Mutating a Nanobody Against Thioredoxin

A tryptophan, with its broad indole ring and hydrogen-bonding NH, projected from a helix at the modelled binding site on this Enterobacterales thioredoxin. All structures and binding effects described here were computed, and none was measured.

Target sequence: MSELKKYDENNFCEIERYSGVSVVRLYADWCAPCRQSDVFFREFARQLPEDIRTGVVNVILAPTLTWKYDIASIPVTLFFRQGQLVKRAYGPKSISELSRDLMGAKDQQAYH

Starting nanobody: QVQLVESGGGLVQAGDSLRLSCAASGLTVPPTSEGWFRQAPGREREFVASISVETGNTYGTDSVKGRFAISRDNAKNTMYLQMNSLKPEDTAVYYCAARPLGYTGRFENYWGQGTQVTVSS

Folding the sequences together gives this model.
């Protein structure tokens, strides 16, 4: 199983400058709901097309990002489109919940 | 009780510098990071910059990058915002804030009362 890319203050610009969709999970090692949902996020990410960027942020090692994105709690899954945050999905999530959130995030900026 | 107190605001001319200070007391859980926000009249409060208490890493909004620098003196439990090359657009009330992360995974937000910065052309 390949490891998810780890983002911090130094490389988060890769998410903010990506023209496609990104999905980033914020967590801490001591957070029990984070540990309980980790496997679901990893499996969800593994199923995604390569043009959807995925990764994780350890908020203890990179806490300043929680200010920028006004994060209320962990775990949280952040959905970005064209470098903009379009959704915060708080709490442990199943694969089906994450898939639903992703579909919503893909459609949120679609103007017809 | 938690208390955050800003100082160093004032009236200056465009191009001038100011240094804001934020002294924190009364936190029972140490914050992982601290930051500055600002609010201009008729606008929503906006993020300016933050600093990790443990690592000293910083993060700042694009409009102030290269002009503002956040720092911390851990011995004094004081955070600073050095504001250089000030523009009239920087006119706002500046708030310091702290965000301890509780062991339940929830962030708490504590705010100062604010200090006015006014930049005239």
């Amino acid at each position: 199983m390949s490891e998810l890319k780890k983002y911090d203050e130094n490389n988060f610009c890769e998410i903010e400058r990506y023209s496609g969709v990104s999905v980033v999970r914020l967590y801490a090692d001591w957070c029990a709901p984070c540990r309980q949902s980790d496997v679901f996020f990893r499996e969800f990410a593994r199923q995604l097309p390569e043009d959807i960027r995925t990764g994780v942020v350890n908020v203890i090692l990179a806490p300043t990002l929680t200010w920028k994105y006004d994060i209320a709690s962990i775990p949280v899954t952040l959905f970005f489109r064209q470098g903009q945050l379009v959704k915060r999905a708080y709490g442990p999530k199943s694969i089906s919940e994450l898939s639903r959130d992703l579909m919503g995030a893909k459609d949120q900026q679609a103007y017809h | 009780q938690v208390q955050l107190v800003e100082s160093g605001g004032g009236l200056v001319q465009a191009g001038d510098s100011l240094r804001l200070s934020c002294a924190a007391s009364g936190l029972t859980v140490p914050p992982t990071s601290e930051g500055w926000f600002r609010q201009a009249p008729g606008r929503e409060r906006e993020f300016v910059a933050s600093i990790s208490v443990e690592t000293g890493n910083t993060y700042g909004t694009d409009s102030v990058k290269g002009r503002f620098a956040i720092s911390r003196d851990n011995a004094k439990n004081t955070m600073y915002l050095q504001m250089n090359s000030l523009k009239p657009e920087d006119t706002a009330v500046y708030y310091c804030a702290a965000r301890p992360l509780g062991y339940t995974g929830r962030f708490e937000n504590y705010w100062g009362q604010g200090t006015q910065v006014t930049v005239s052309s």

Residues were numbered sequentially along each chain, without an antibody numbering scheme. Every mutation was made in the nanobody, and each candidate was built from and compared with the best design so far, called the template.

Candidate 1. Arg99 to Phe replaced a CDR3 residue that lay against target Trp67 and hydrogen-bonded to the backbone of target Ile71. Next to the template, this variant was predicted to bind far worse. No reliable binding pose emerged. Phenylalanine can cover a ring but cannot donate a side-chain hydrogen bond, which probably mattered.

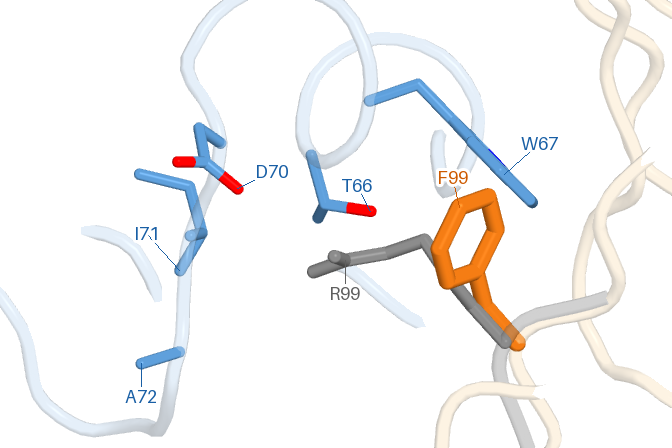
Arg99 to Phe, overlaid on the template's pose near target Trp67 and Ile71, with the old side chain gray, the new one orange and target residues blue. In every panel, a dashed line is a polar contact in that particular model; some don't hold up in repeat predictions, and the text doesn't count them.

Candidate 2. Ser33 to Thr, Glu34 to Ile, Ser52 to Trp and Ala98 to Leu were combined. Both serines had touched target Pro63, Ser33 also hydrogen-bonded to target Trp67, and the other residues only grazed that tryptophan. Predicted affinity turned out lower. Trp52 reached target Ile60 and Leu61, but the bond from position 33 vanished, as did packing by nanobody Thr32 and Tyr59. The bulky indole may have displaced its neighbours, although no mutation was isolated.

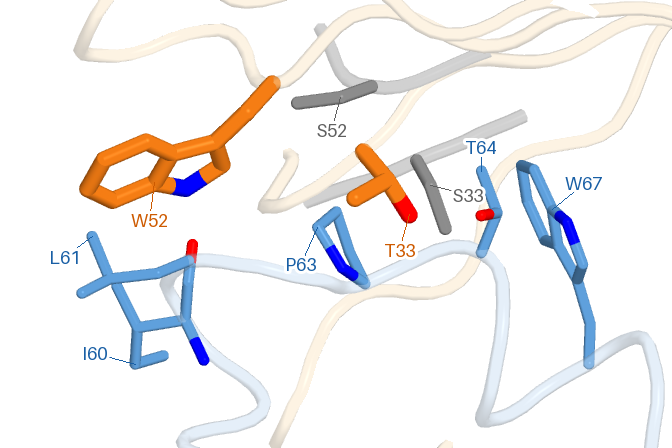
Ser33 to Thr and Ser52 to Trp beside target Ile60, Leu61, Pro63 and Trp67.

Candidate 3. Arg99 to Ser shortened the side chain that reached target Trp67 and Ile71. The computed verdict was severe impairment, again without a dependable pose. Since both an aromatic and a small polar replacement had fared badly, the site apparently needed arginine's combination of reach and hydrogen bonding.

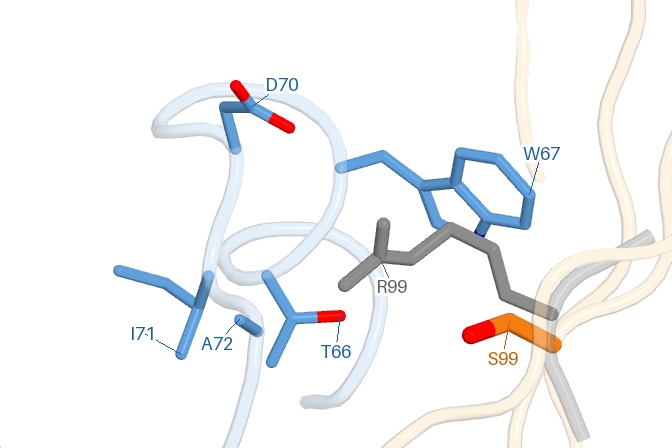
Arg99 to Ser near target Thr66, Trp67 and Ile71.

Candidate 4. Glu54 to Ala removed a CDR2 carboxylate with no stable target contact. Modelled engagement remained about the same. Alanine made no lasting contact either, consistent with a peripheral position. Despite small gains by nanobody Phe47 and Ser50, the template was retained.

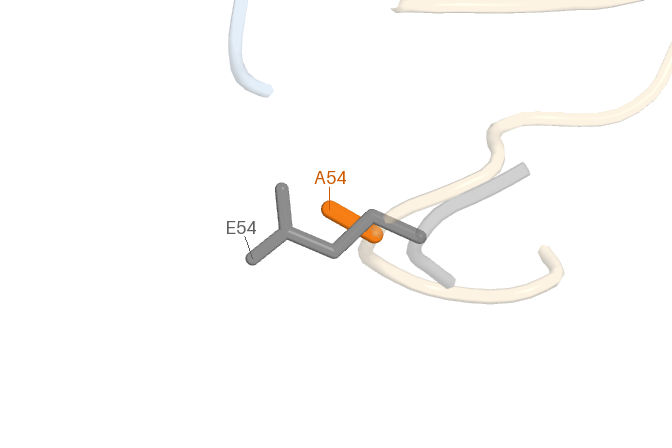
Glu54 to Ala, with no target residue near enough to be drawn.

Candidate 5. Thr32 to Ile, at a CDR1 position resting on target Pro63, accompanied Asn109 to Asp, at a CDR3 position without a persistent contact. This variant was predicted to bind better than the template. Ile32 added target Val59, and Asp109 met target Trp67. Either extra nonpolar packing or the new tryptophan contact could have helped, and both mutations were carried forward.

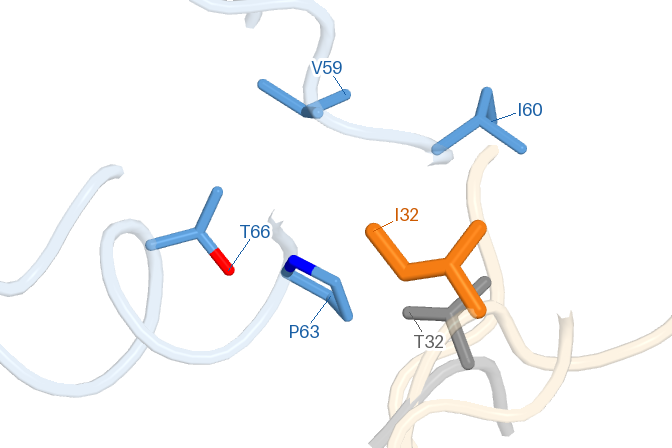
Thr32 to Ile beside target Val59 and Pro63.

Candidate 6. Ser33 to Val removed a hydroxyl from the CDR1 residue that touched target Pro63 and hydrogen-bonded to target Trp67. Computed affinity came out higher, and the mutation entered the template. Valine still contacted both rings, while nanobody Asp109 now hydrogen-bonded to the tryptophan. A nonpolar side chain probably suited this spot, with the aspartate taking over the polar role.

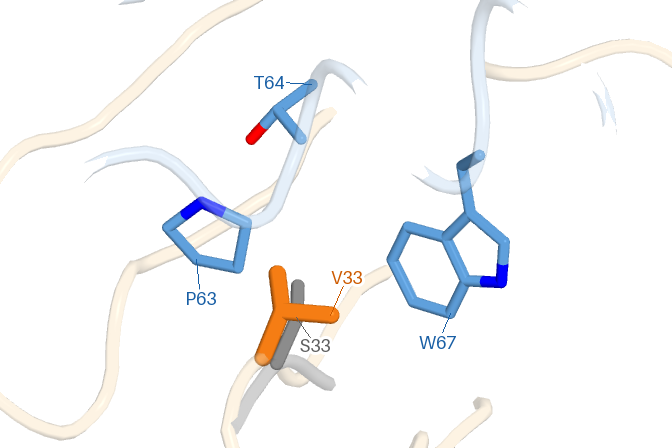
Ser33 to Val against target Pro63 and Trp67.

Candidate 7. Ser52 to Asp was paired with Phe107 to Tyr. The serine had touched target Pro63, while the CDR3 phenylalanine lay against target Thr66 and Ile71 through Ile74, with a backbone hydrogen bond to Ala72. The prediction was a large impairment. Asp52 sat near the like-charged target Glu9, and Tyr107 kept the backbone bond but lost target Ser73 and Ile74. Repulsion, a poorly accommodated hydroxyl, or both could have been responsible.

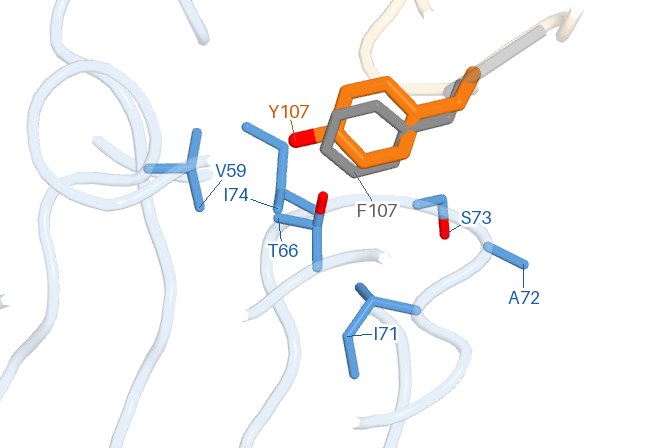
Phe107 to Tyr among target Thr66, Ile71, Ala72, Ser73 and Ile74.

Candidate 8. Gly35 to Lys and Leu101 to Met altered a residue at the fringe of target Trp67 and another that contacted target Trp30 and Ile74. Predicted engagement waned. Lys35 reached Trp67 and Met101 added target Val59, but nanobody Ile32, Phe37 and Phe47 each lost packing. Lysine may have crowded Phe37 away from the tryptophan, though methionine could have shared the blame.

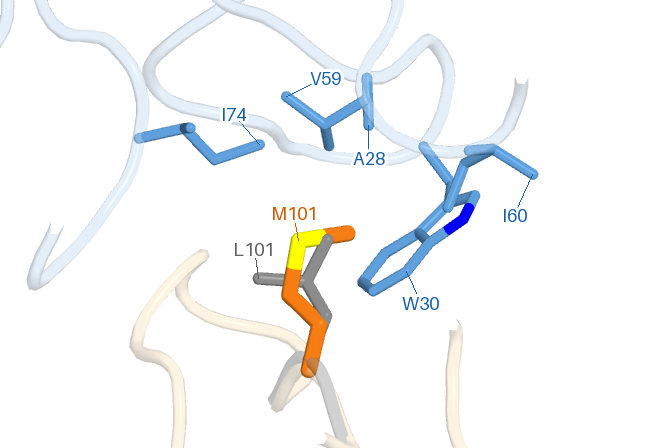
Leu101 to Met near target Trp30, Val59 and Ile74.

Candidate 9. Ser52 to Thr added a methyl group to the CDR2 residue touching target Pro63. The variant was expected to bind better and became the template. Thr52 kept the proline contact, while elsewhere nanobody Phe107 gained target Val59 and Thr55 lost target Leu61. These shifts did not clearly explain the gain, but a small neutral branch may have fitted without the bulk of tryptophan or charge of aspartate.

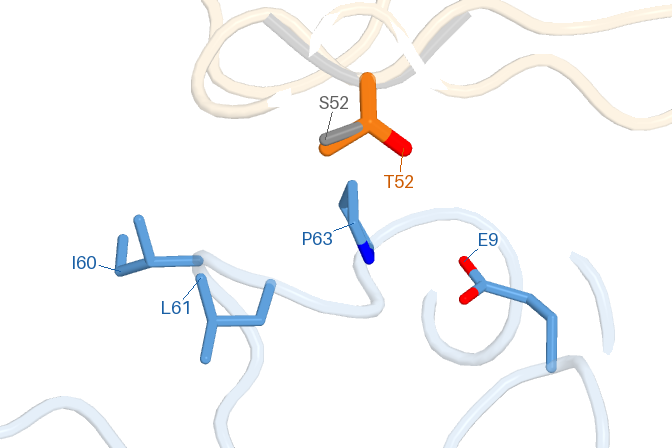
Ser52 to Thr beside target Leu61 and Pro63.

Candidate 10. Ser50 to Arg, Tyr103 to Arg, Gly105 to Ile and Phe107 to Thr were introduced together. Ser50 had hydrogen-bonded to target Thr64, Tyr103 brushed target Trp30, Gly105 made a backbone bond with target Ile74, and Phe107 packed broadly around target Ile71. Predicted affinity was far lower, and no credible pose was found. Losing the phenyl ring or inserting a long arginine beside Thr64 were plausible but unseparated causes.

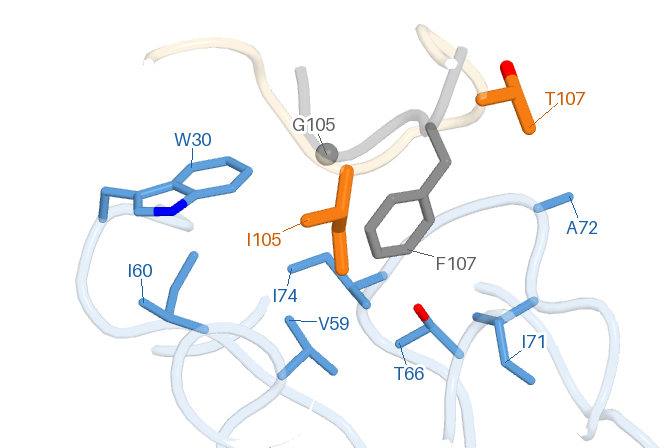
Phe107 to Thr and Gly105 to Ile near target Trp30, Ile71, Ala72 and Ile74.

Candidate 11. Glu34 to Val, Pro100 to Val, Tyr103 to Pro and Gly105 to Leu were combined. Only Gly105 had been firmly engaged, through its backbone bond to target Ile74. The computed verdict was improvement, and all four were kept. Leu105 preserved that bond and packed against target Trp30, Cys31, Pro33 and Ile74, while the other new residues made little or no contact. Nanobody Arg99 also gained hydrogen bonding to target Thr66. The valine and proline substitutions may have reshaped CDR3 favorably, so leucine could not be credited alone.

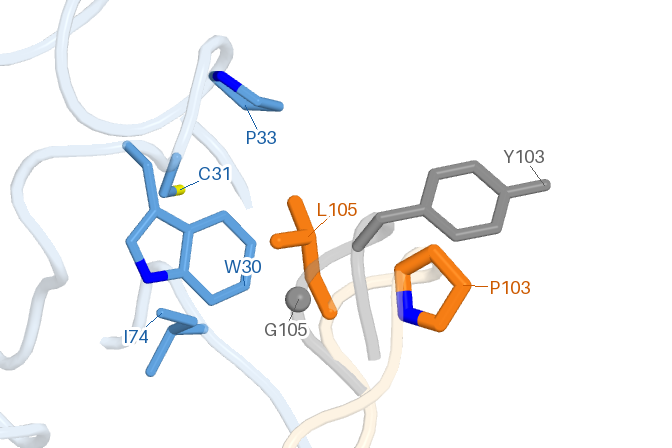
Gly105 to Leu and Tyr103 to Pro near target Trp30, Cys31, Pro33 and Ile74.

Candidate 12. Tyr59 to Lys and Phe107 to Ile removed aromatic rings, the first touching target Glu9 and Thr64, the second spanning target Val59, Thr66 and Ile71 through Ile74. Modelled engagement weakened. Lys59 retained only Glu9, Ile107 lost Val59, Ser73 and Ile74, and hydrogen bonds from nanobody Ser50 and Arg99 were lost. The opposite charge offered to Glu9 apparently did not repay the missing ring contacts.

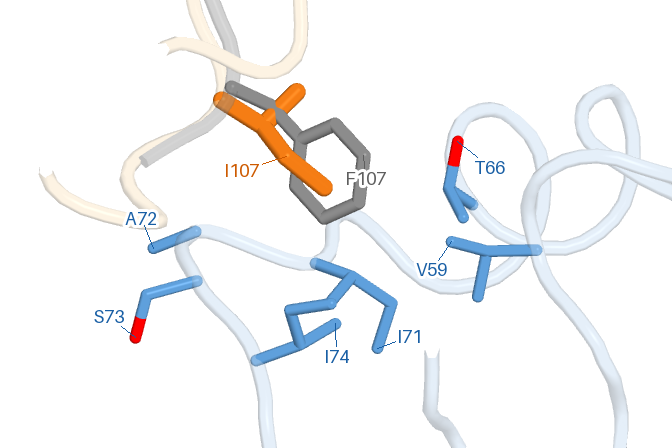
Phe107 to Ile among target Val59, Thr66, Ile71 and Ile74.

Candidate 13. Ser50 to Asp changed the CDR2 hydrogen-bond partner of target Thr64. The variant was predicted to bind about as well as the template, which was retained. Aspartate kept the bond and added packing against target Thr64 and Trp67, suggesting that either short polar side chain could serve.

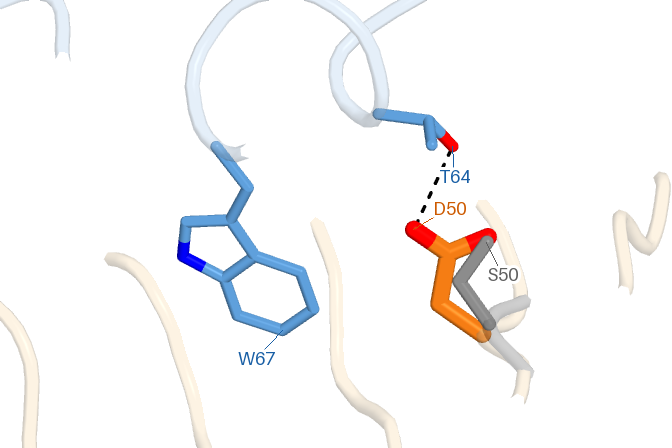
Ser50 to Asp beside target Thr64 and Trp67.

Candidate 14. Glu54 to Ser shortened a residue that by then rested on target Ile60. Computed affinity was essentially unchanged, and the template stood. Serine hydrogen-bonded to the Ile60 backbone instead. Like the earlier alanine, it suggested that this edge position contributed little.

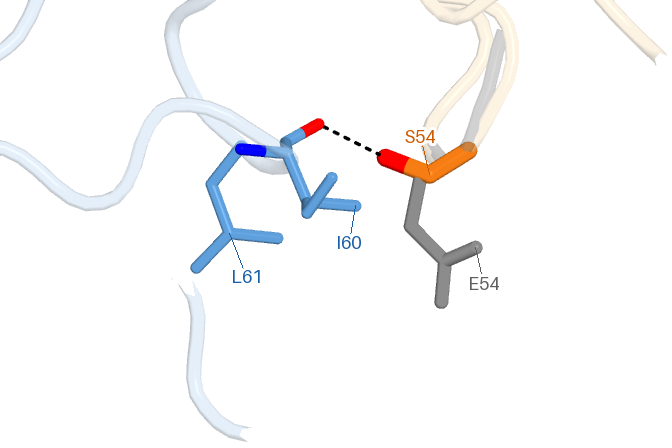
Glu54 to Ser near target Ile60 and Leu61.

Candidate 15. Ile32 to Tyr, Glu54 to Tyr, Arg99 to Tyr and Arg106 to Thr were combined. Ile32 had touched target Pro63, Glu54 target Ile60, and Arg106 the margins of target Ala72 and Ser73, while Arg99 bonded to target Thr66 and Ile71 and lay against Trp67. The predicted result was severe impairment, with no trustworthy pose. Given the single substitutions at position 99, losing that arginine was probably sufficient.

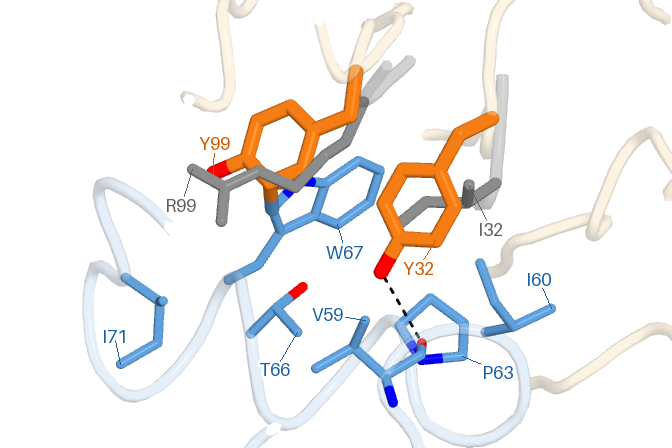
Arg99 to Tyr and Ile32 to Tyr near target Pro63, Thr66, Trp67 and Ile71.

Candidate 16. Leu105 to Asp put a charge where leucine had covered target Trp30, Cys31, Pro33 and Ile74. Predicted engagement persisted at about the same level, so leucine stayed. Aspartate lost Trp30 and Pro33 but kept the backbone bond to Ile74. That bond therefore seemed more important than leucine's extra packing.

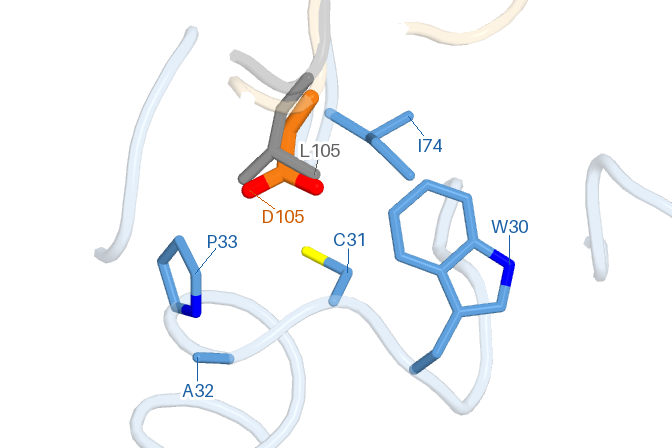
Leu105 to Asp beside target Trp30, Cys31, Pro33 and Ile74.

Candidate 17. Val34 to Phe enlarged a CDR1 residue that only skimmed target Trp67. The variant was predicted to bind about equally well and was not adopted. Phenylalanine made similarly marginal contact, probably because this side chain faced away from the interface.

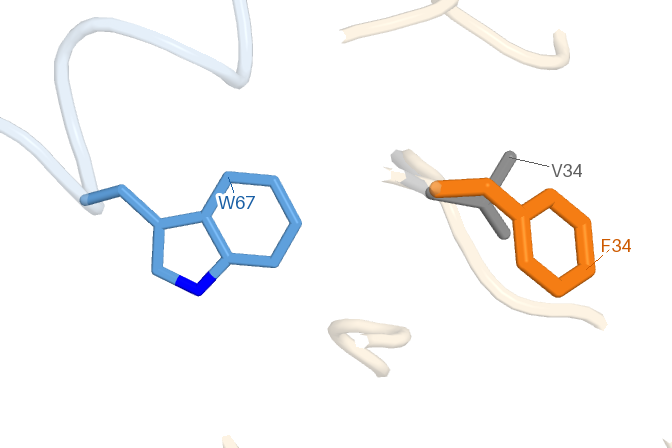
Val34 to Phe near target Trp67.

The best design overall was candidate 11, predicted to bind far better than the starting nanobody through a confidently modelled interface. It carried Ile32, Val33, Val34, Thr52, Val100, Pro103, Leu105 and Asp109.

Final nanobody: QVQLVESGGGLVQAGDSLRLSCAASGLTVPPIVVGWFRQAPGREREFVASITVETGNTYGTDSVKGRFAISRDNAKNTMYLQMNSLKPEDTAVYYCAARVLGPTLRFEDYWGQGTQVTVSS

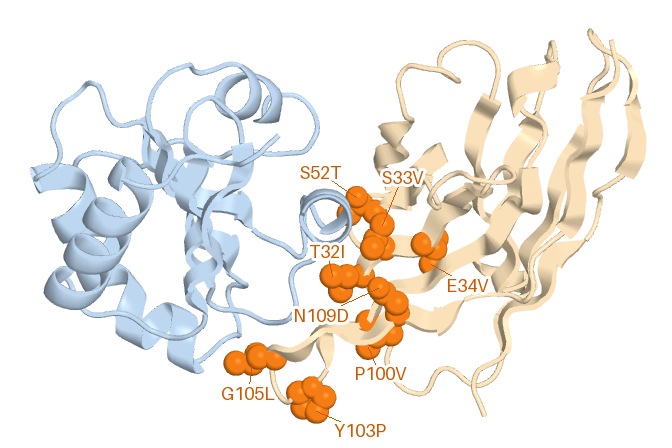
The final complex, with the target pale blue, the nanobody pale orange and the mutated side chains as orange spheres.

The predictions favored a binder that surrounded target Trp67 with Val33, Phe37, Ala97 and Arg99 and offered it a hydrogen bond from Asp109. Arg99, also bonded to target Thr66 and Ile71, had the clearest support, since every replacement was strongly disfavored. Target Pro63 was best met by compact, uncharged side chains at nanobody positions 32, 33 and 52, and target Thr64 by a short polar residue at 50. In CDR3, the favored arrangement had positions 105 and 107 bonded through their backbones to target Ile74 and Ala72, with Leu101 beside target Trp30. Phenylalanine appeared preferable at 107, although it was never changed alone. Positions 34 and 54 and the side chain at 105 allowed some variety. Above all, the predictions argued against replacing Arg99 and, less certainly, against large residues at 35, 50 or 52 or a negative charge near target Glu9.